The target is a bacterial HepT-like domain-containing protein, or possibly one domain of it. Its site combines a helical surface, where charged side chains lie among leucines and histidines, with neighbouring loops.

Target sequence: MSKDELIEDIKIEIENLERLKEEMKVLLEKIGVQPGFVEIRAAASILHDFYSGVEKIFERIAINIDKNLPKGENCHIELLSQMAKPFPKIREPVISENLFQNLKEYLKFRHLFRHLYGFELKWDRFKELCIKLEDIFISLKSEIERFLKEKNCL

The binder is a nanobody, starting from this sequence: QVQLQESGGGLVQPGGSLRLSCAASGFTFSKSWMYWVRQAPEKGLEWVSTIFDDDSSIYYKESVKGRFTVSRDNAKNTLYLQMNSLKPEDAAQYYCATDLHDPDGKEKIYRGQGTQVTVSS

Modelled complex:
Amino acid sequence: MSKDELIEDIKIEIENLERLKEEMKVLLEKIGVQPGFVEIRAAASILHDFYSGVEKIFERIAINIDKNLPKGENCHIELLSQMAKPFPKIREPVISENLFQNLKEYLKFRHLFRHLYGFELKWDRFKELCIKLEDIFISLKSEIERFLKEKNCL
Amino acid sequence: QVQLQESGGGLVQPGGSLRLSCAASGFTFSKSWMYWVRQAPEKGLEWVSTIFDDDSSIYYKESVKGRFTVSRDNAKNTLYLQMNSLKPEDAAQYYCATDLHDPDGKEKIYRGQGTQVTVSS
């Protein structure tokens, strides 16, 4: 993948994440004292898709810059961790430690939501992730854009 | 190869206690995210608990919260479920589970053969 193709691919994914953040904002404005089952499922789906989009961005960086995509038993957490650390002789961290810790909670939620073990979707379990999503998106966009500028990708 | 083996089930009276164990091998247990699920006769699989790779991320089904405690011993590659104040509705085949990526990069769910918990007056 060329440098310009990588940058454009990441920009498209950031735009998709922005749409998801806006959908959550609208949903939160409509939720009264307690969301119903429809709002709970909608919120959970937005969180799931948000982390999946974040992961697509990190996969692009891992493949095209690091030349190393984690593929083992715990590849999702390994990919996230790889983004928070310098990659020897290649690049500085893509994301800060603070953003890593926050994104790990979104990964854990996606994991619980994906598996058909009958995980109980209770608002109290994930409402904080929903409330924080706008701030997390803003931090993610800023840190990715700074990373791309430093690599002369912007 | 991934192996999970549950043990510690049995027959108890209501209000009794049991401790389930799940011996794990064939993967990096200390970094894995582990589950307890259960299945009563004529019912689907029901999530009971999840424990992540760190000690601060533990989740329980509401009906077992306060009665069940999940834990892990990474040195022994063993997952535990302490079940106290057992009720007839807790009677089920209990399974430990994990999901891992295989060498081809595909996510696969691994589950043991289960251990039977029976609660009878």

Residues are numbered sequentially along each chain, not by an antibody scheme. Every structure and binding effect described here is computed, not measured.

At the start, binder W33 in CDR1 and F52 in CDR2 rest against the target helix around K108 and H111, while binder D53 and D54 form salt bridges with its lysines. CDR3 meets the target from E73 to H76, and the framework reaches target Y117, E120 and R125. Each trial modifies the best design so far and is compared with it.

What does W33S/Y59V/E107T do to the starting design? Predicted affinity decreases sharply. Binder W33 lies against target L107, K108 and H111, and binder Y59 against target L112, whereas E107 in CDR3 only grazes target H115. The variant has no reliable pose. Shrinking two aromatic side chains plausibly removes needed packing, but the substitutions cannot be judged separately.

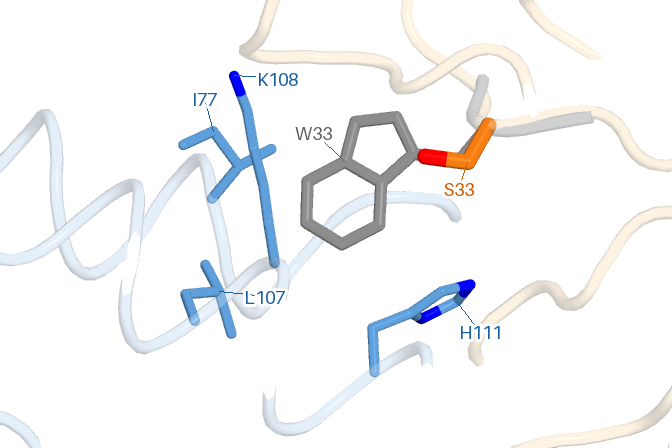
W33S, laid onto the earlier pose near target L107, K108 and H111, with the old side chain gray, the new one orange and target residues blue. Only one of the repeated predictions is pictured each time, with dashes for its possible hydrogen bonds; the text counts only contacts that most of the models share.

How does W33F/H101N fare? It is expected to hurt binding. Binder F33 still meets target L107 and H111 but misses K108. In CDR3, N101 keeps the hydrogen bonds to target E73 and H76 yet no longer packs against H76. New CDR1 contacts with the target loop apparently do not offset these losses and others in the framework.

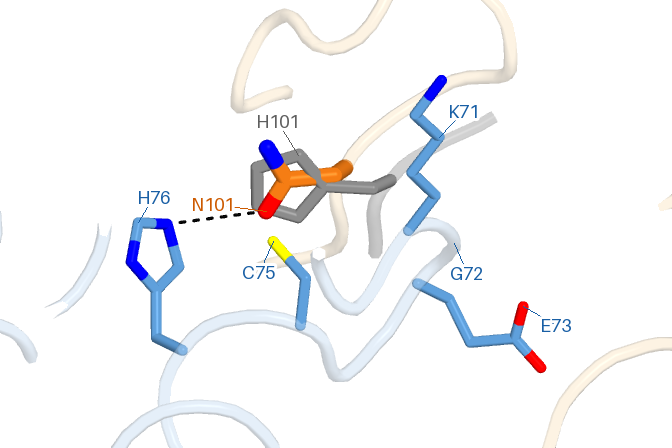
H101N beside target E73, C75 and H76.

What follows from W33I/S57F? The pair is predicted to weaken binding greatly, and the nanobody cannot be placed with confidence. Isoleucine lacks the broad ring that binder W33 lays on the helix, and phenylalanine cannot make the hydrogen bond from S57 in CDR2 to target K108. Either loss could matter.

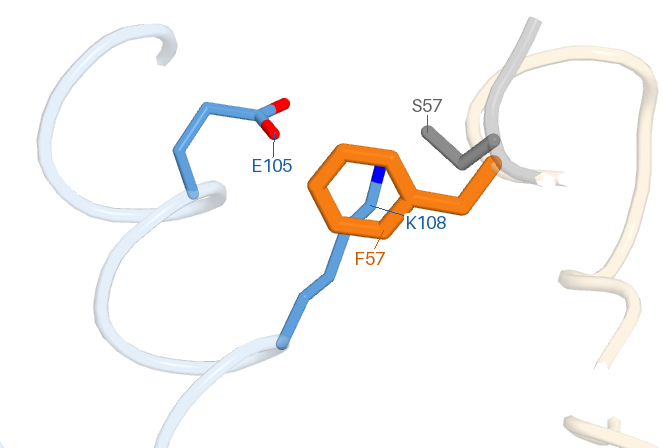
S57F, laid onto the earlier pose near target E105 and K108.

Would Y59W/A97G/I109L help or hurt? It is expected to hurt. Binder W59 extends beyond target L112 to K108, F109 and R125. In CDR3, residue 109 trades target Y117 for H115, and residue 97 has no lasting contact in either form. Meanwhile, binder F52 loses target L112, so the larger ring at 59 may gain its contacts at a neighbour's expense.

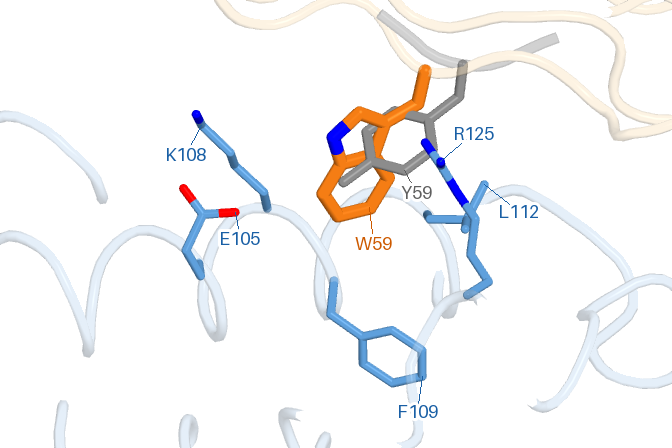
Y59W with target K108, F109, L112 and R125.

What happens with F52Q/D53Q in CDR2? Predicted affinity decreases steeply, leaving the new contacts uncertain. Binder F52 originally covers target K108, H111 and L112, and binder D53 pairs with target K104. Glutamine is neither aromatic nor charged, so it probably replaces neither interaction well.

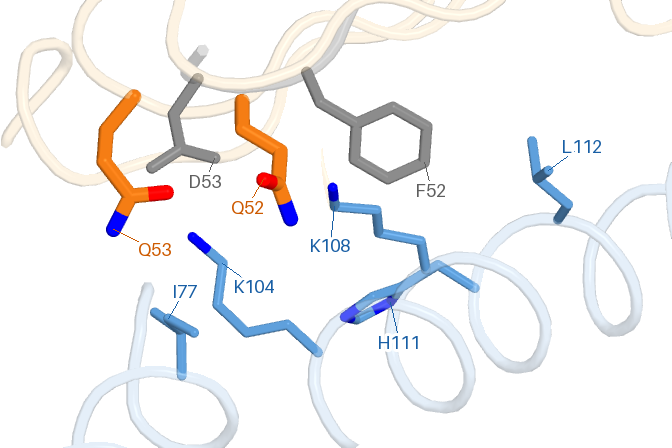
F52Q/D53Q near target K104, K108, H111 and L112.

And what of F52Q/D54Y/I109Y? This set is predicted to weaken binding severely, and no dependable pose emerges. Besides removing the ring at binder position 52, it removes the charge that links binder D54 to target K104 and K108, and enlarges the CDR3 residue touching target Y117. F52Q is a recurring suspect, though it is not tested alone.

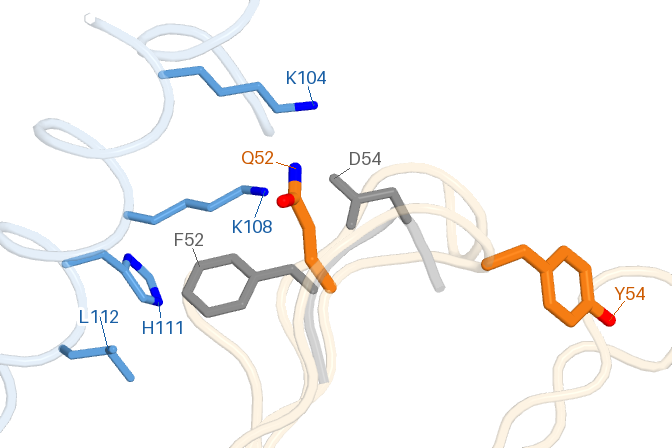
F52Q/D54Y, laid onto the earlier pose near target K104, K108, H111 and L112.

How does the design respond to W33F/S57F/H101N? Predicted affinity decreases greatly, and the binder's placement becomes unclear. W33F/H101N, which alters contacts with the target's helix and loop, carries a milder penalty and retains a pose. The extra damage therefore points to S57F, perhaps because a bulky ring fits poorly where serine hydrogen-bonds to target K108.

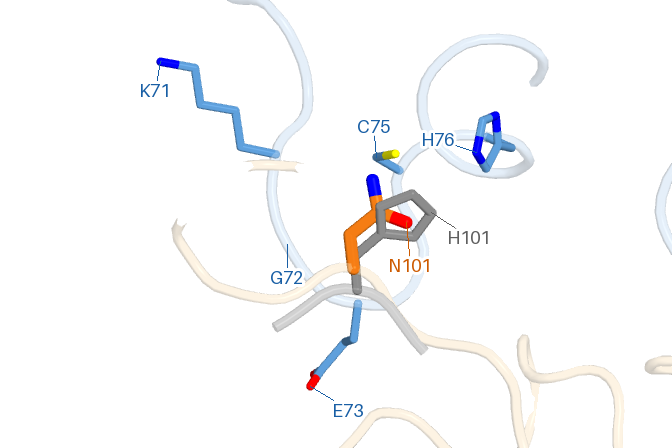
H101N near target G72, E73, C75 and H76.

What is the effect of K31R/T50I? It is expected to hurt binding. K31 in CDR1 only brushes target N74, while T50 in CDR2 sits against target L112. Arginine preserves the charge, whereas isoleucine adds bulk and removes a hydroxyl. Without a trustworthy pose, the contacts cannot explain the result.

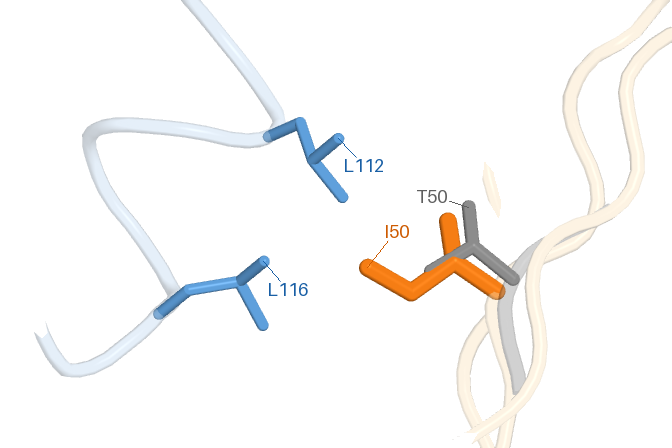
T50I beside target L112 and L116.

Where does W33V/Y35F/F52L lead? To a large decrease in predicted affinity, with no settled pose. Binder position 35, next to target Y117, loses its hydroxyl, and positions 33 and 52 lose their rings beside target K108 and H111. All three replacements are hydrophobic, which suggests that hydrophobicity without the matching size and shape is insufficient.

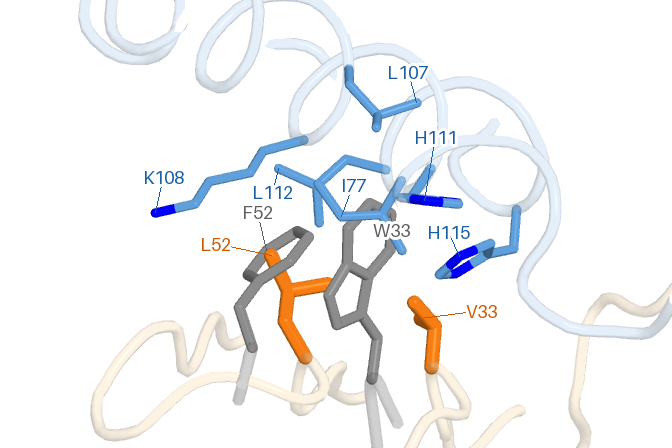
W33V/F52L with target L107, K108, H111 and L112.

How about T50P/Y59V? It is predicted to weaken binding substantially. Both original CDR2 residues touch target L112, and the variant's arrangement is unresolved. Proline may disturb the binder's strand by removing a backbone hydrogen-bond donor, while valine may be too short to stand in for tyrosine.

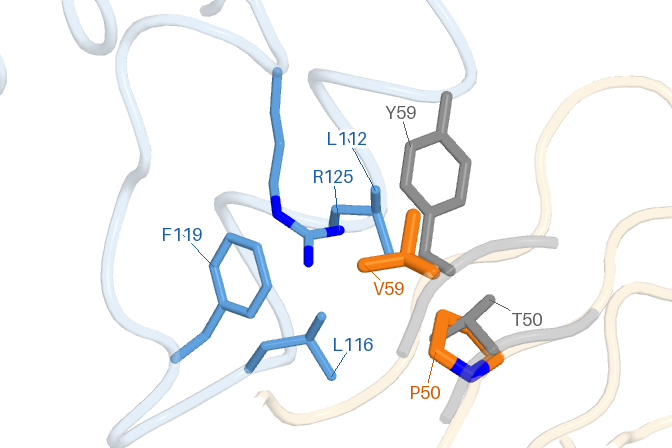
T50P/Y59V near target L112, L116, F119 and R125.

What comes of Y35A/D99T? Predicted affinity is essentially unchanged, and the pair is not kept. Binder A35 gives up tyrosine's contact with target Y117 and just skims L116, while T99 in CDR3 turns a marginal contact with target H115 into packing. Binder W33 exchanges target L107 for H115, and CDR1 gains contacts with target N74. Gains and losses may roughly cancel.

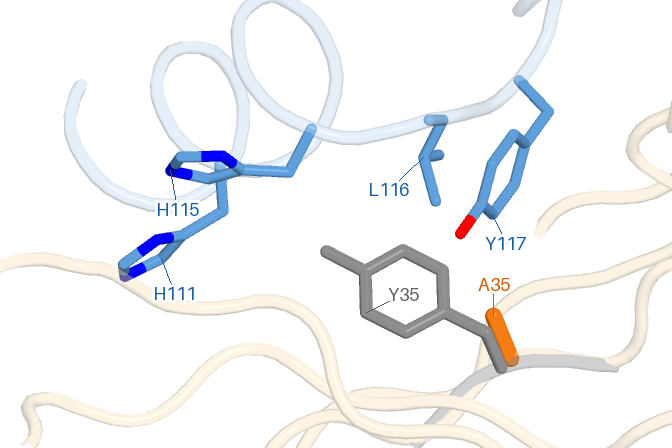
Y35A with target H111, H115, L116 and Y117.

How does K31Y/F52P/L100I compare with the best design so far? It is expected to hurt badly, and its contacts cannot be assigned reliably. Binder K31 and L100 lie by target N74 and E73, respectively. F52P is the most drastic change chemically, since it takes a ring off the target helix and constrains the CDR2 backbone, but its share of the effect is unknown.

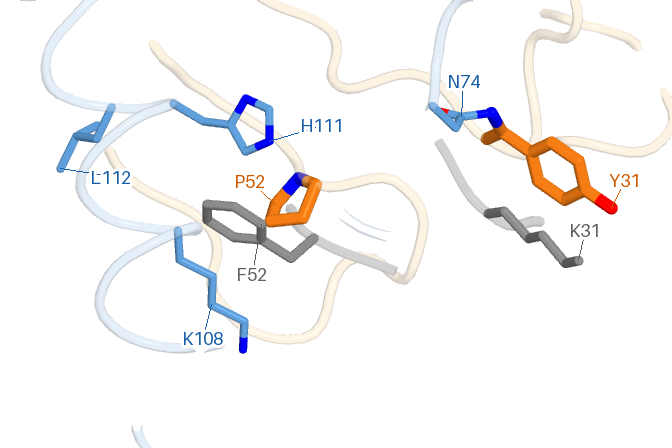
K31Y/F52P near target N74, K108, H111 and L112.

What does W33F/K106N/I109T bring? Predicted affinity increases greatly, making this the best design so far, and all three substitutions are carried forward. Binder F33 retains target L107, K108 and H111. In CDR3, T109 lets go of target Y117, and residue 106 has no persistent contact before or after. The pose shifts: binder Y35 now packs against and hydrogen-bonds to target H115, binder T50 leaves target L112 to hydrogen-bond with H111, and framework contacts with target F119 and R125 are lost.

The gain may come from this reseating, which pairs hydroxyl groups with histidines. Because W33F also appears in variants predicted to bind less well, it cannot take the credit alone.

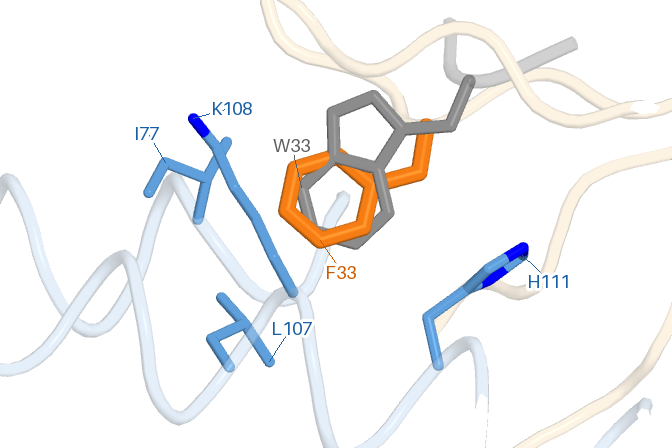
W33F with target I77, L107, K108 and H111.

On this new background, what does Y59H/L100V/D102E do? It is predicted to weaken binding. Binder H59 keeps target L112 but loses R125, and binder V100 meets target G72 and E73 where leucine meets N74 and C75. Binder E102 loses a faint contact with target G72, and binder E107 stops packing against target H76. The smaller side chains at 59 and 100 may fit less well, despite some new loop contacts elsewhere.

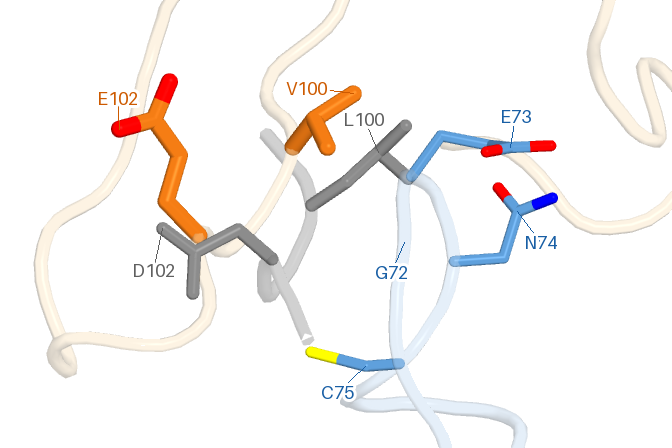
L100V/D102E along target G72, E73, N74 and C75.

Which way does F33I/P103S move the prediction? Predicted affinity decreases sharply. Binder I33 touches target I77 and H111 but misses L107 and K108, while S103 in CDR3 gives up only a glancing contact with target G72. Binder Y35 also loses its hydrogen bond to target H115, and binder F52 its contact with target L112. A ring at 33 may help hold these neighbours in place, although losing proline could also loosen CDR3.

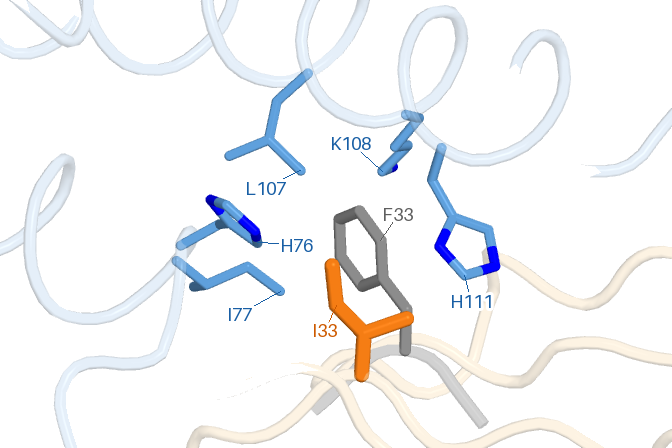
F33I with target I77, L107, K108 and H111.

What results from D53W/D102Y? The pair is expected to hurt considerably. Binder W53 exchanges the salt bridge to target K104 for packing against I77, K108 and H111, and binder Y102 settles against target G72 and E73. Binder F33, however, loses target L107 and K108. The added rings seem a poor trade for a charge pair and the existing fit.

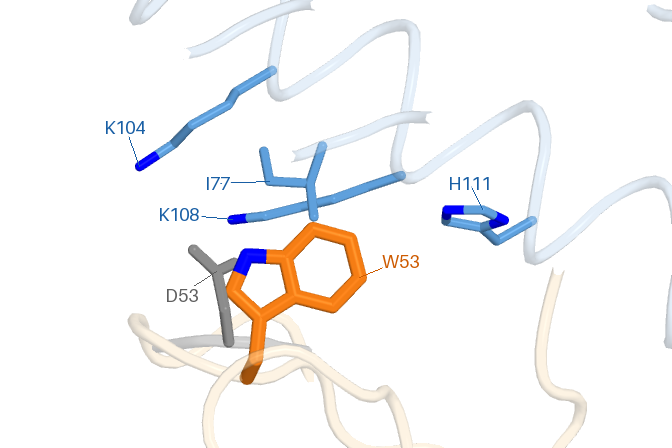
D53W among target I77, K104, K108 and H111.

How does F52W/D54I/H101Y turn out? It is predicted to weaken binding greatly, with no convincing pose. It enlarges the binder's ring over target K108, H111 and L112, removes the acid pairing with target K104 and K108, and replaces the histidine that rests on target H76 and bonds through its backbone to N74. Crowding and lost charge pairing are both plausible causes.

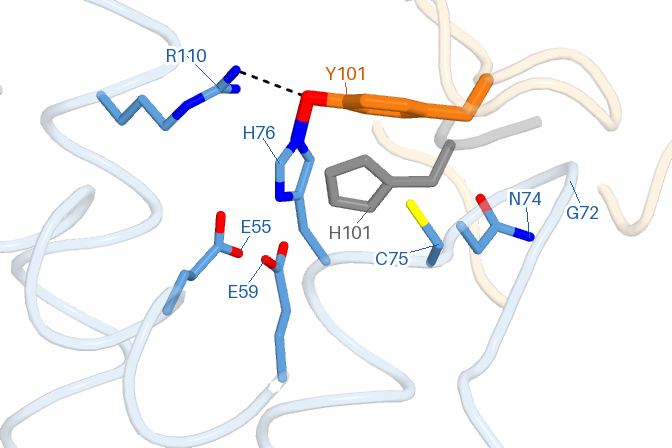
H101Y near target N74, C75, H76 and R110.

What happens with T28E/K31N in CDR1? It is expected to help, and both substitutions are kept. Binder K31 sits close to target K85, another positive charge, whereas neutral N31 packs against target C75, I77 and E78 and hydrogen-bonds to E78. Binder E28 gives up threonine's hydrogen bond to target E78 and only grazes C75 and E78. Relief of repulsion and a closer fit at 31 are a likely explanation, though neither substitution is isolated.

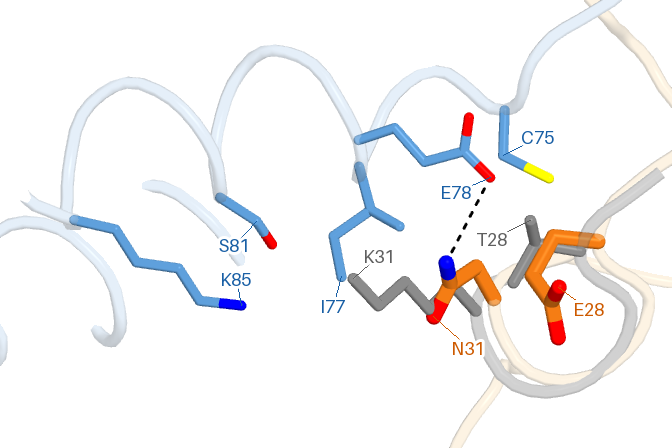
T28E/K31N with target C75, I77, E78 and K85.

The best design overall carries T28E/K31N/W33F/K106N/I109T. It has a confidently modelled interface and is predicted to bind far more strongly than the start.

Final sequence: QVQLQESGGGLVQPGGSLRLSCAASGFEFSNSFMYWVRQAPEKGLEWVSTIFDDDSSIYYKESVKGRFTVSRDNAKNTLYLQMNSLKPEDAAQYYCATDLHDPDGNEKTYRGQGTQVTVSS

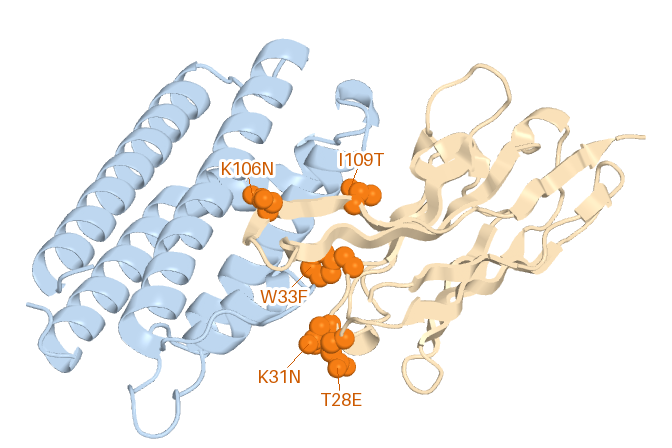
The whole final complex, with the target pale blue, the binder pale orange and side chains that differ from the start as orange spheres.

What, then, does this target want from a binder? The predictions favor aromatic side chains at binder positions 33 and 52, phenylalanine in the best design, covering target L107, K108, H111 and L112, with binder Y59 alongside. They favor acids at 53 and 54 for target K104 and K108, and a small hydrogen-bonding residue at 57. In the final pose, binder Y35, T50 and D99 supply polar partners for target H111 and H115.

Around that core, the favored design has a neutral, polar residue at 31 facing target E78, and binder L100, H101 and P103 following the target from G72 to H76. Binder E107 pairs with target R110 and R114, and binder K61 with target E120.

Since the substitutions come in groups, the warnings are inferences. The predictions disfavor non-aromatic residues at 33 or 52, loss of the CDR2 acids, bulky rings at 53 or 57, and proline at 50 or 52. They also give little reward for extra contacts that displace the packing already on the target helix.